One arginine stands out on this target, a DUF3301 domain-containing protein: it sits on a strand beside a long, mostly hydrophobic helix, and both acidic and basic binder side chains surround it. The binder is a 93-residue minibinder with four helices. Every structure and binding effect here is computed, not measured.

Target: MNPTEGLLLAGLAGLGVFWWDGLQKRELALQAARRVCEQAGVQFLDDTVALRKMALRRDPDMRARVYREYSFEYSSVGDDRQAGRVYLLGNKLLSADLLS

Starting design: HHEEERLIKQSKILADILDISEDAFPPGSDLARKIREISDDLRAALRSGDIEKLAKVLRAAIDRYIQLLKENLDDPKAAPGVAFYEAAKKLLQ

Structure prediction before any mutation:
């Protein structure tokens, strides 16, 4: 197997890991959004978590990490829709914010 | 000379893939640690400037990564990685 084919196969294996990890990262964002809404006394709107931005970042050790920014919506008075954001860097929750 | 440049580029790409893959697993886990070791070995070979060594380490890194995932199929993220690998290998046959 030549090096180019080997890299392609490793890349696709990594894509599989990355794809499933993305689903888990969305779950992390959902839990963070639910928690911040609970703490603020507002209603988190299910099925509103969506990936808004993804970028490659490098940490101080020059290692590649995937930055993810999610949007979500919540309701403060029952019939409104307000925006929120969750920011992840790899496994780390950077912040979860209510944008009112 | 084009092949040397390609090998260096491929090695840098794989190192980034490995770093991203490491980050998919719990920090400090055995799987994350072993993926990081592969990435570190590859980056050390890149710094060495020895093209023949780099070619050998790149090939070994690919094999080590795939084998590591196959050894950890009970992990919910390693299994999809192996599935993508197997599907791609079948398509390239």
């Amino acid at each position: 197997m030549n090096p180019t084919e080997g890299l392609l196969l490793a890349g696709l294996a990594g894509l599989g890991v990355f794809w499933w990890d993305g689903l888990q990262k969305r779950e992390l964002a959902l839990q963070a959004a639910r928690r911040v809404c609970e703490q603020a006394g507002v209603q988190f709107l299910d099925d509103t978590v969506a990936l808004r931005k993804m970028a490659l970042r490098r940490d101080p050790d020059m290692r590649a990490r995937v930055y993810r920014e999610y949007s979500f919506e919540y309701s403060s008075v029952g019939d409104d829709r307000q925006a929120g954001r969750v920011y992840l860097l790899g496994n780390k929750l950077l912040s979860a914010d209510l944008l009112s | 000379h084009h092949e040397e440049e390609r090998l260096i580029k491929q090695s840098k790409i794989l190192a980034d893939i490995l770093d991203i893959s490491e980050d998919a697993f719990p920090p400090g886990s055995d799987l994350a640690r072993k993926i990081r070791e592969i990435s570190d070995d590859l980056r050390a070979a890149l710094r060495s400037g020895d093209i023949e060594k780099l070619a050998k380490v790149l090939r070994a890194a690919i094999d080590r990564y795939i084998q590591l995932l196959k050894e950890n199929l009970d992990d919910p993220k390693a299994a999809p990685g192996v599935a993508f690998y197997e599907a791609a290998k079948k398509l390239l046959q």

Each candidate is made from the template, meaning the best design so far. Mutations are always in the binder.

## Candidate 1: K77N+F84R+Y85R

On helix 4, K77 touches target W20, D21 and Q24, F84 lies against target L12, L15 and G16, and Y85 meets target L9. Predicted affinity comes out behind the template's. The pose shifts, N77 and R84 lose steady contact, and R85 moves to target W20. Charged side chains probably suit this leucine-rich surface poorly.

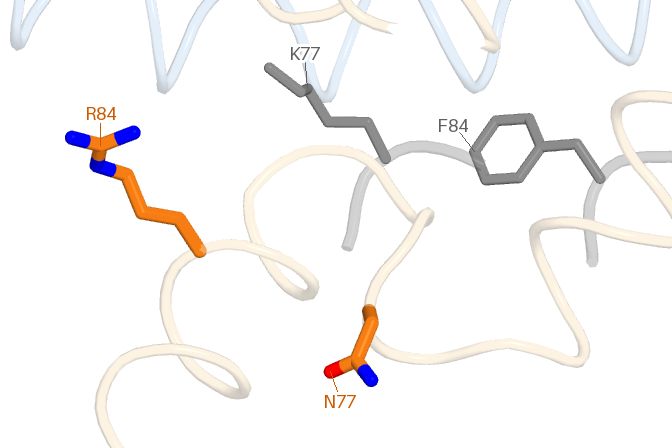
F84R and K77N, old binder overlaid on the new pose, with old side chains gray, new ones orange and no target residue (otherwise blue) near enough to draw. Here and below, any dashes link polar atoms that lie close in one sampled model; the discussion ignores those that don't recur across predictions.

## Candidate 2: D19W+A24Y+R59M

On helix 1, D19 salt-bridges target R63 and hydrogen-bonds to the target A64 backbone, while A24 touches target D21. R59, on helix 3, has no steady partner. When these mutations enter the template, predicted binding declines sharply. No reliable pose emerges. Tryptophan cannot replace the carboxylate's interactions, which is one plausible cause.

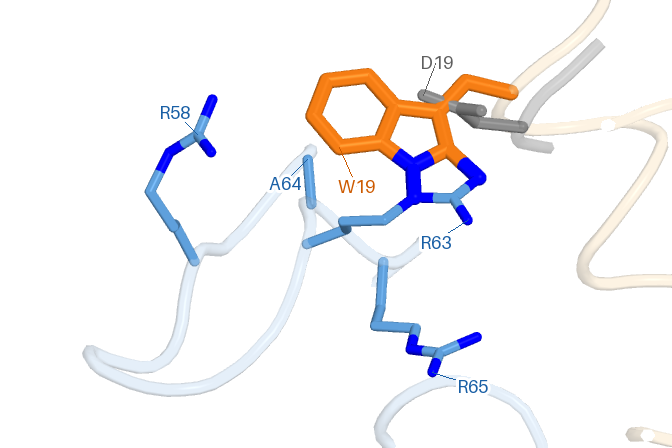
D19W with target R58, R63, A64 and R65.

## Candidate 3: A24Y+A88M

A24 rests on target D21, and A88 on helix 4 grazes target L9 and L12. With this pair, the binder is expected to bind far less avidly. Its placement is uncertain, so I can only suggest that one or both sites lack room for bulk.

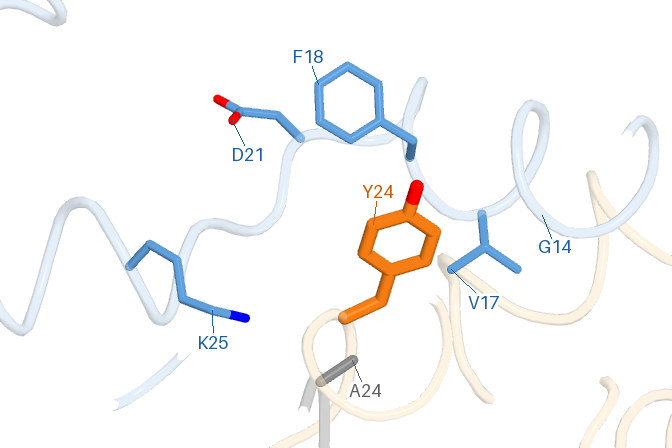
A24Y with target V17, F18, D21 and K25.

## Candidate 4: I17H+D19I

I17 on helix 1 brushes target A10, G11 and G14, and D19 holds target R63 and A64. This variant is a much weaker predicted binder than the template, with no dependable pose. Losing the salt bridge could explain it, as could putting polar histidine against a nonpolar patch.

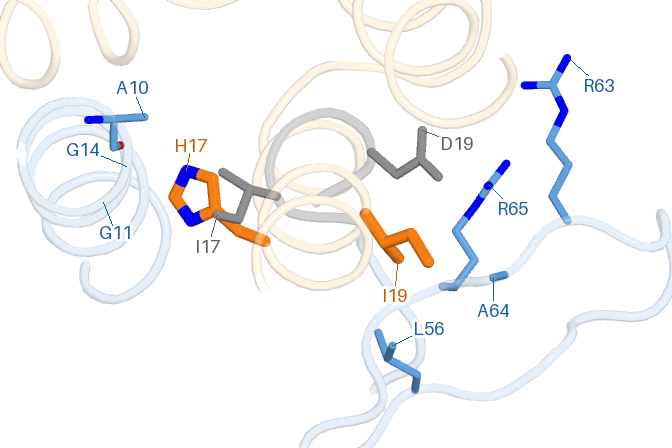
D19I and I17H with target A10, G11, G14, R63 and A64.

## Candidate 5: L69K+F84L

L69 on helix 3 contacts target V17, while F84 covers target L12, L15 and G16. The predicted direction for binding is steeply downward. K69 only skims target V17, L84 only skims target L12, and binder D19 loses target A64. Both mutations plausibly thin the hydrophobic cover over the target helix.

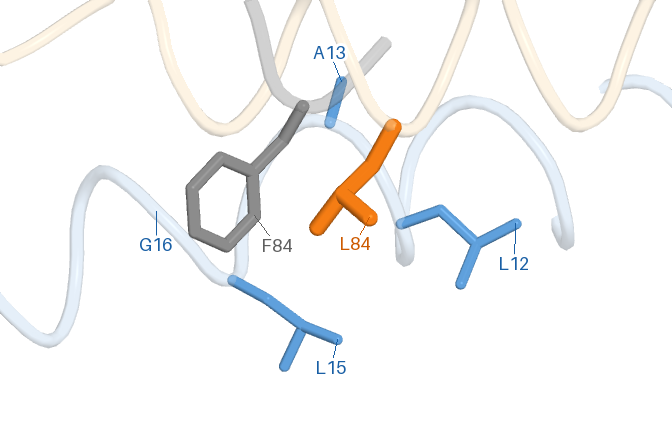
F84L with target L12, A13, L15 and G16.

## Candidate 6: Q10S+R36F+P76I

Q10 on helix 1 hydrogen-bonds to target T4 and touches target L7. R36 on helix 2 sits near target R63 and R65, and the backbone of P76, on helix 4, bonds to target W20. Computed affinity seems lower than the template's. F36 and I76 lean on target R63 and W20 respectively, but both hydrogen bonds disappear, perhaps outweighing any relief from charge repulsion.

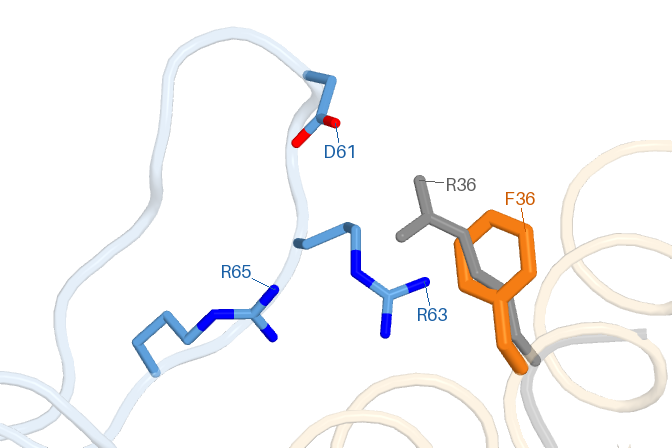
R36F with target D61, R63 and R65.

## Candidate 7: Q10K+P80A+L92I

Q10 meets target T4 and L7. On helix 4, P80 touches target W20 and L92 touches target L9. Predicted affinity comes out ahead, and this becomes the template.

K10 keeps the hydrogen bond and adds packing against target T4, A80 settles on target G16, and I92 retains target L9, although binder K77 loses its salt bridge. Lysine's long stem may pack better, and alanine generally suits a helix better than proline, but neither is tested alone.

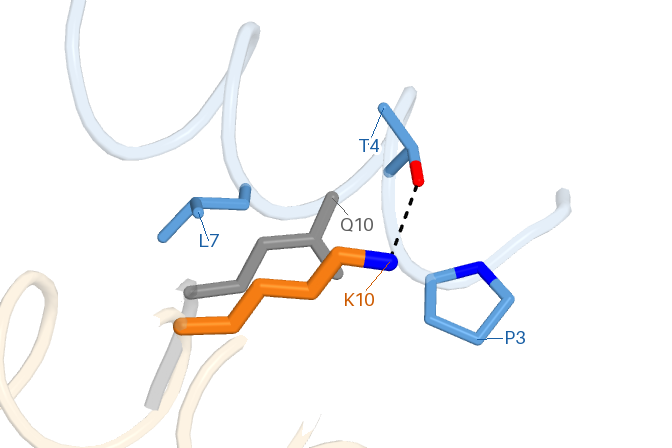
Q10K with target P3, T4 and L7.

## Candidate 8: D41E+Y65F+K89L

D41 on helix 2 has no steady contact, Y65 on helix 3 lies over target G14, and K89 on helix 4 meets target L9. Once these go in, modelled binding declines. E41 stays unengaged, F65 still covers target G14, and L89 just grazes target L9. Such small contact changes don't clearly explain the loss.

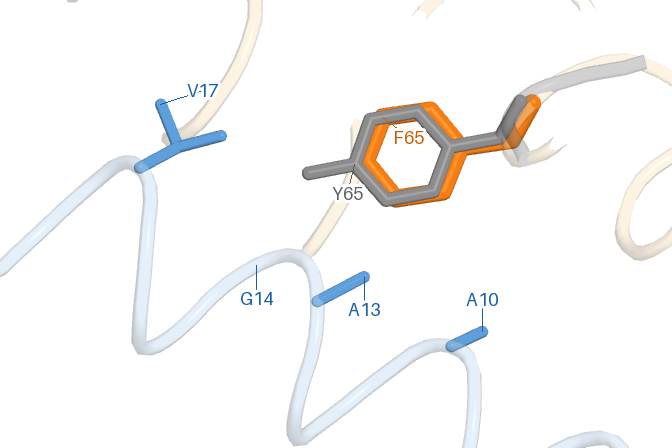
Y65F with target A10, A13, G14 and V17.

## Candidate 9: K10Q+S21P+K89I

K10 engages target T4 and L7, S21 on helix 1 brushes target V17, and K89 touches target L9. The prediction is for far less avid binding, and no trustworthy pose results. The starting design accommodates Q10, so I suspect proline distorts helix 1, though K89I could contribute.

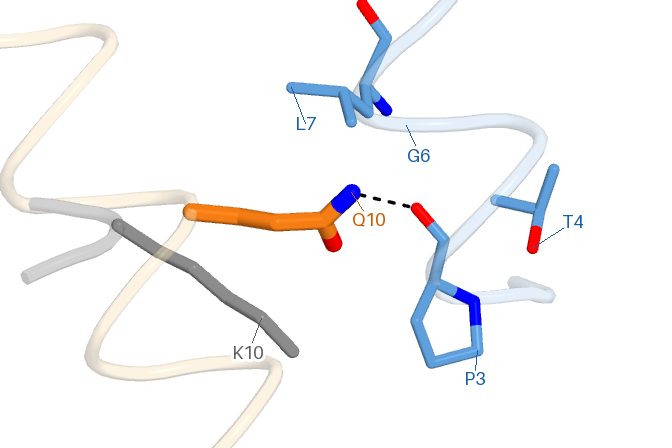
K10Q with target P3, T4, G6 and L7.

## Candidate 10: K10Q+I20F

K10 sits against target T4 and L7, while I20 on helix 1 nestles among target strand residues L56, A64 and V66. The variant is a weaker predicted binder than the template. Q10 keeps the hydrogen bond but not the packing on target T4, and F20 retains only target V66. The ring may fit that patch less well than a branched chain.

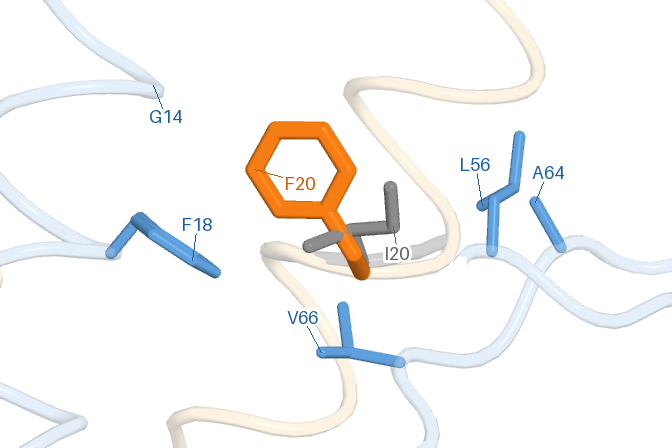
I20F with target F18, L56, A64 and V66.

## Candidate 11: K89L+L91I

K89 contacts target L9, and its helix 4 neighbor L91 has no steady partner. Predicted binding moves in neither direction, so the template stays. L89 lightly touches target M1 and L9, and I91 remains unengaged. The lysine looks dispensable, which points toward Y65F or D41E in candidate 8.

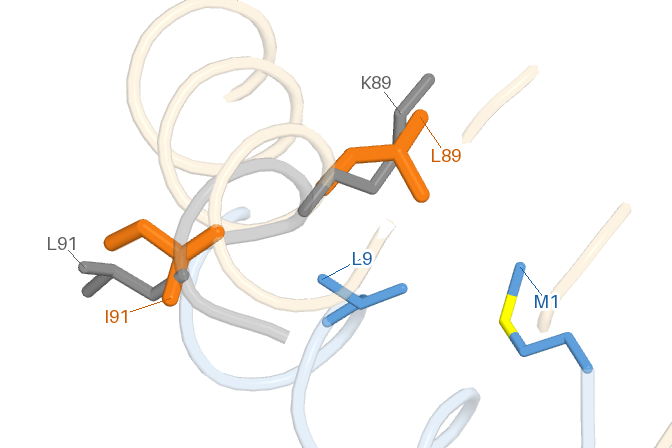
K89L and L91I with target M1 and L9.

## Candidate 12: L69M+Y85L+I92W

L69 rests on target V17, while Y85 and I92 share target L9. Modelled affinity appears much lower than the template's. L85 keeps its contact, but M69 hardly reaches target V17, W92 has no steady partner, and binder Y65 slips from target G14 to A10. Shape apparently matters as well as hydrophobicity.

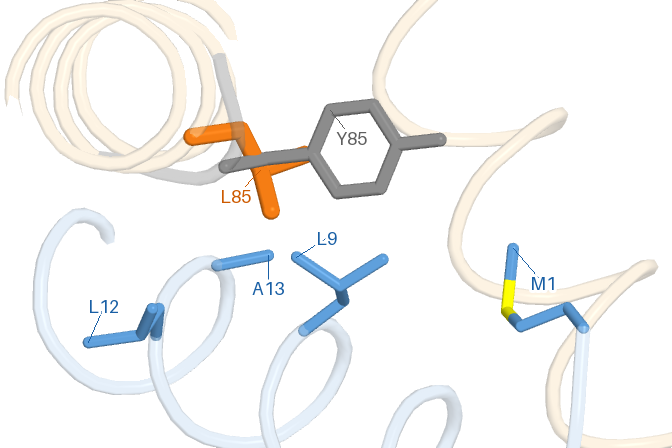
Y85L with target M1, L9, L12 and A13.

## Candidate 13: R43Y+G81F

R43 on helix 2 is near the like-charged target R63, and G81 on helix 4 skims target A13, G16 and V17. Predicted affinity falls far behind. Y43 contacts target R63 and F81 contacts target A13, G14 and V17, yet binder I20, F25 and Y65 each lose packing. The phenylalanine may wedge the helices apart.

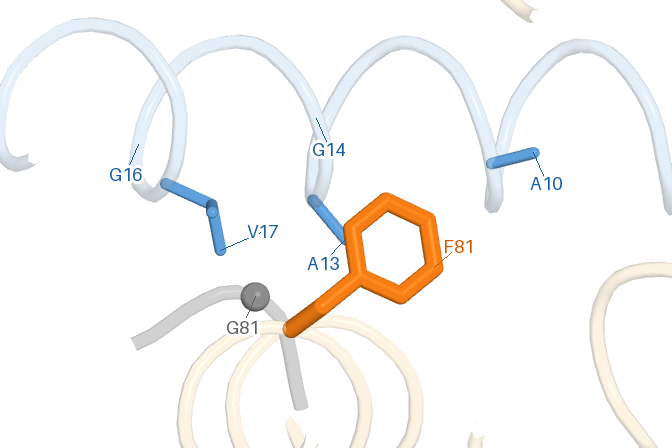
G81F with target A13, G14, G16 and V17.

## Candidate 14: A15L+L58Y

Neither A15 on helix 1 nor L58 on helix 3 touches the target steadily. When the pair is introduced, predicted binding improves, and both are carried forward in the template.

Y58 lies against target P3 and hydrogen-bonds to its backbone, while L15 makes no steady contact. Binder I17 gains target A10 and G11, and binder I20 trades target A64 for F18. Tyrosine's reach and hydroxyl offer the likelier explanation, but L15 could act indirectly.

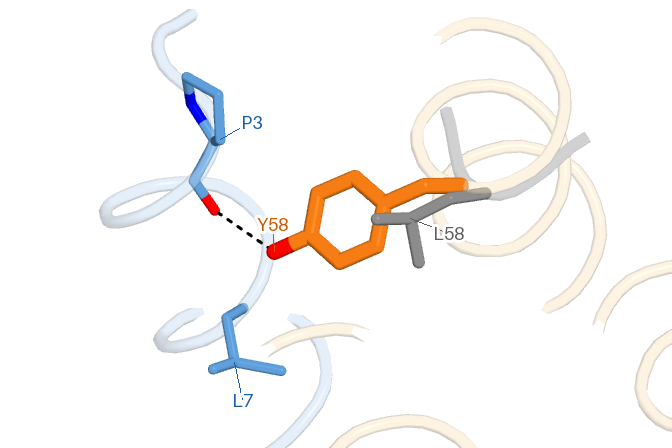
L58Y with target P3 and L7.

## Candidate 15: A24V+R59M

A24 touches target D21, and R59 now hydrogen-bonds to the target M1 backbone. With these mutations, the binder is expected to bind less avidly. V24 adds target V17, M59 swaps the hydrogen bond for packing on target M1 and P3, and binder D23 loses its bond to target V66. The added nonpolar contact may not repay the lost polar ones.

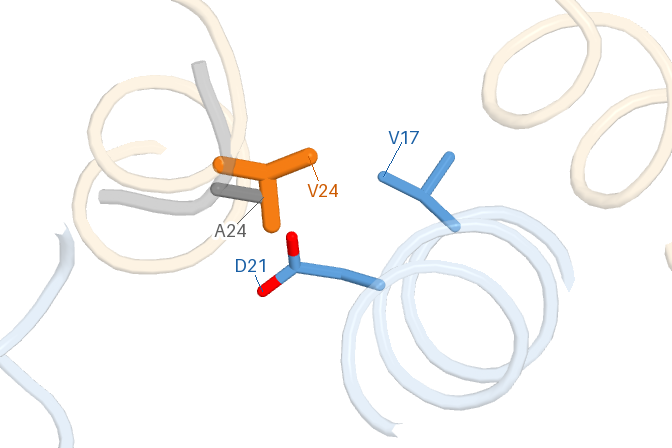
A24V with target V17 and D21.

## Candidate 16: R59A+I62Q+K89I

R59 bonds to target M1, I62 on helix 3 covers target G6 and A10, and K89 meets target L9. This is a far weaker predicted binder than the template. The pose shifts, all three positions disengage, and binder K10 loses target T4 and L7. Polar glutamine probably suits the glycine and alanine patch badly, though its effect isn't isolated.

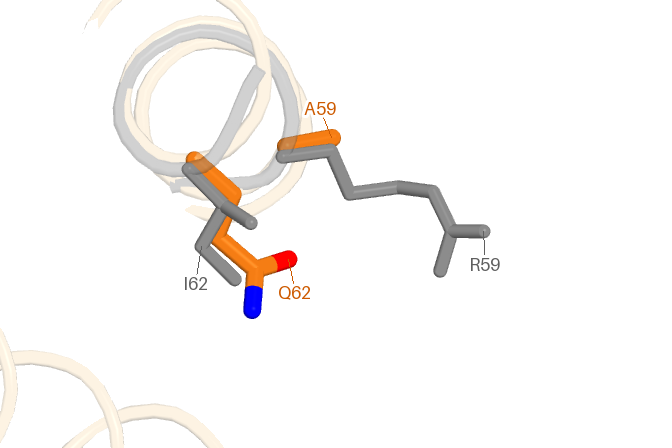
I62Q and R59A, old binder overlaid on the new pose, with no target residue near enough to draw.

## Candidate 17: I62V+K89Q

Again, I62 covers target G6 and A10, and K89 touches target L9. The net predicted change in binding is about nil, and the template stays. V62 keeps both contacts and adds target M1, while Q89 grazes target L9. Valine seems to preserve the branched, nonpolar character that fits here.

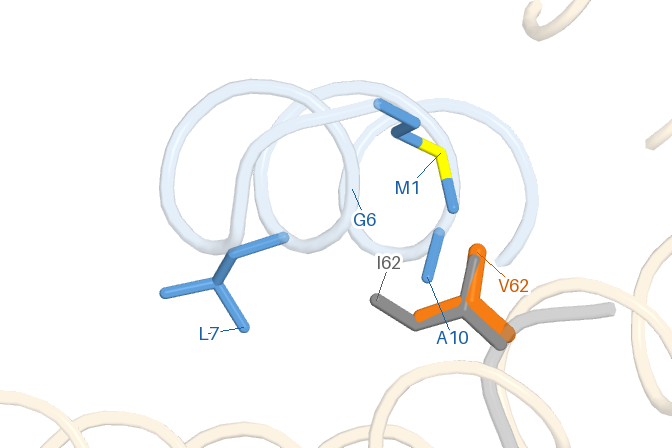
I62V with target M1, G6, L7 and A10.

## Candidate 18: P76L+K77F

Both residues lean on target W20, and in this template K77 also salt-bridges target D21 and hydrogen-bonds to target Q24. Computed affinity looks much lower. Neither replacement holds a steady contact, and binder I17 and I20 lose packing. Phenylalanine cannot supply lysine's polar interactions, and losing proline may reshape the start of helix 4.

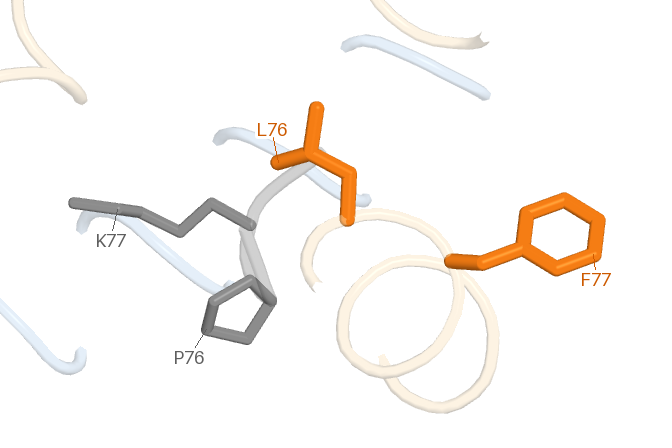
K77F and P76L, old binder overlaid on the new pose, with no target residue near enough to draw.

## What this target wants

The best design is candidate 14, carrying Q10K+A15L+L58Y+P80A+L92I, and its predicted binding is far better than the starting design's.

Final sequence: HHEEERLIKKSKILLDILDISEDAFPPGSDLARKIREISDDLRAALRSGDIEKLAKVYRAAIDRYIQLLKENLDDPKAAAGVAFYEAAKKLIQ

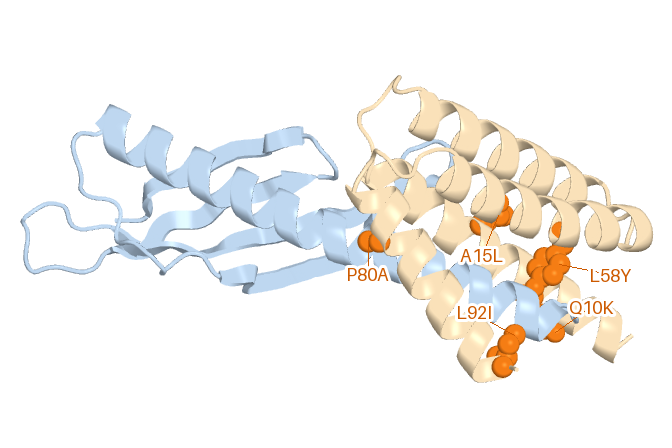
The final complex, target pale blue and binder pale orange, with side chains that differ from the start as orange spheres.

Along the target helix, the predictions favor closely fitted nonpolar side chains: binder I17, isoleucine or valine at 62, L69, and the aromatics Y65, F84 and Y85. They favor small residues at binder positions 24, 80, 81 and 88, where space appears tight.

Polar contacts frame that core. Binder K10, Y58 and R59 hydrogen-bond to the target's N-terminal end, and binder K77 meets target D21 and Q24. On the strands, the favored arrangement is acidic, with binder D16 facing target R58, binder D19 and D40 facing target R63, and binder D23 facing target R65. Binder I20 fills the nonpolar patch alongside.

Because the mutations come in groups, single-position rules remain inferences. Binder position 89 appears to tolerate leucine or glutamine. Otherwise, the predictions argue against bulk at the small positions, charged or polar residues in the hydrophobic core, proline within helix 1, and trading hydrogen bonds or salt bridges for extra hydrophobic surface.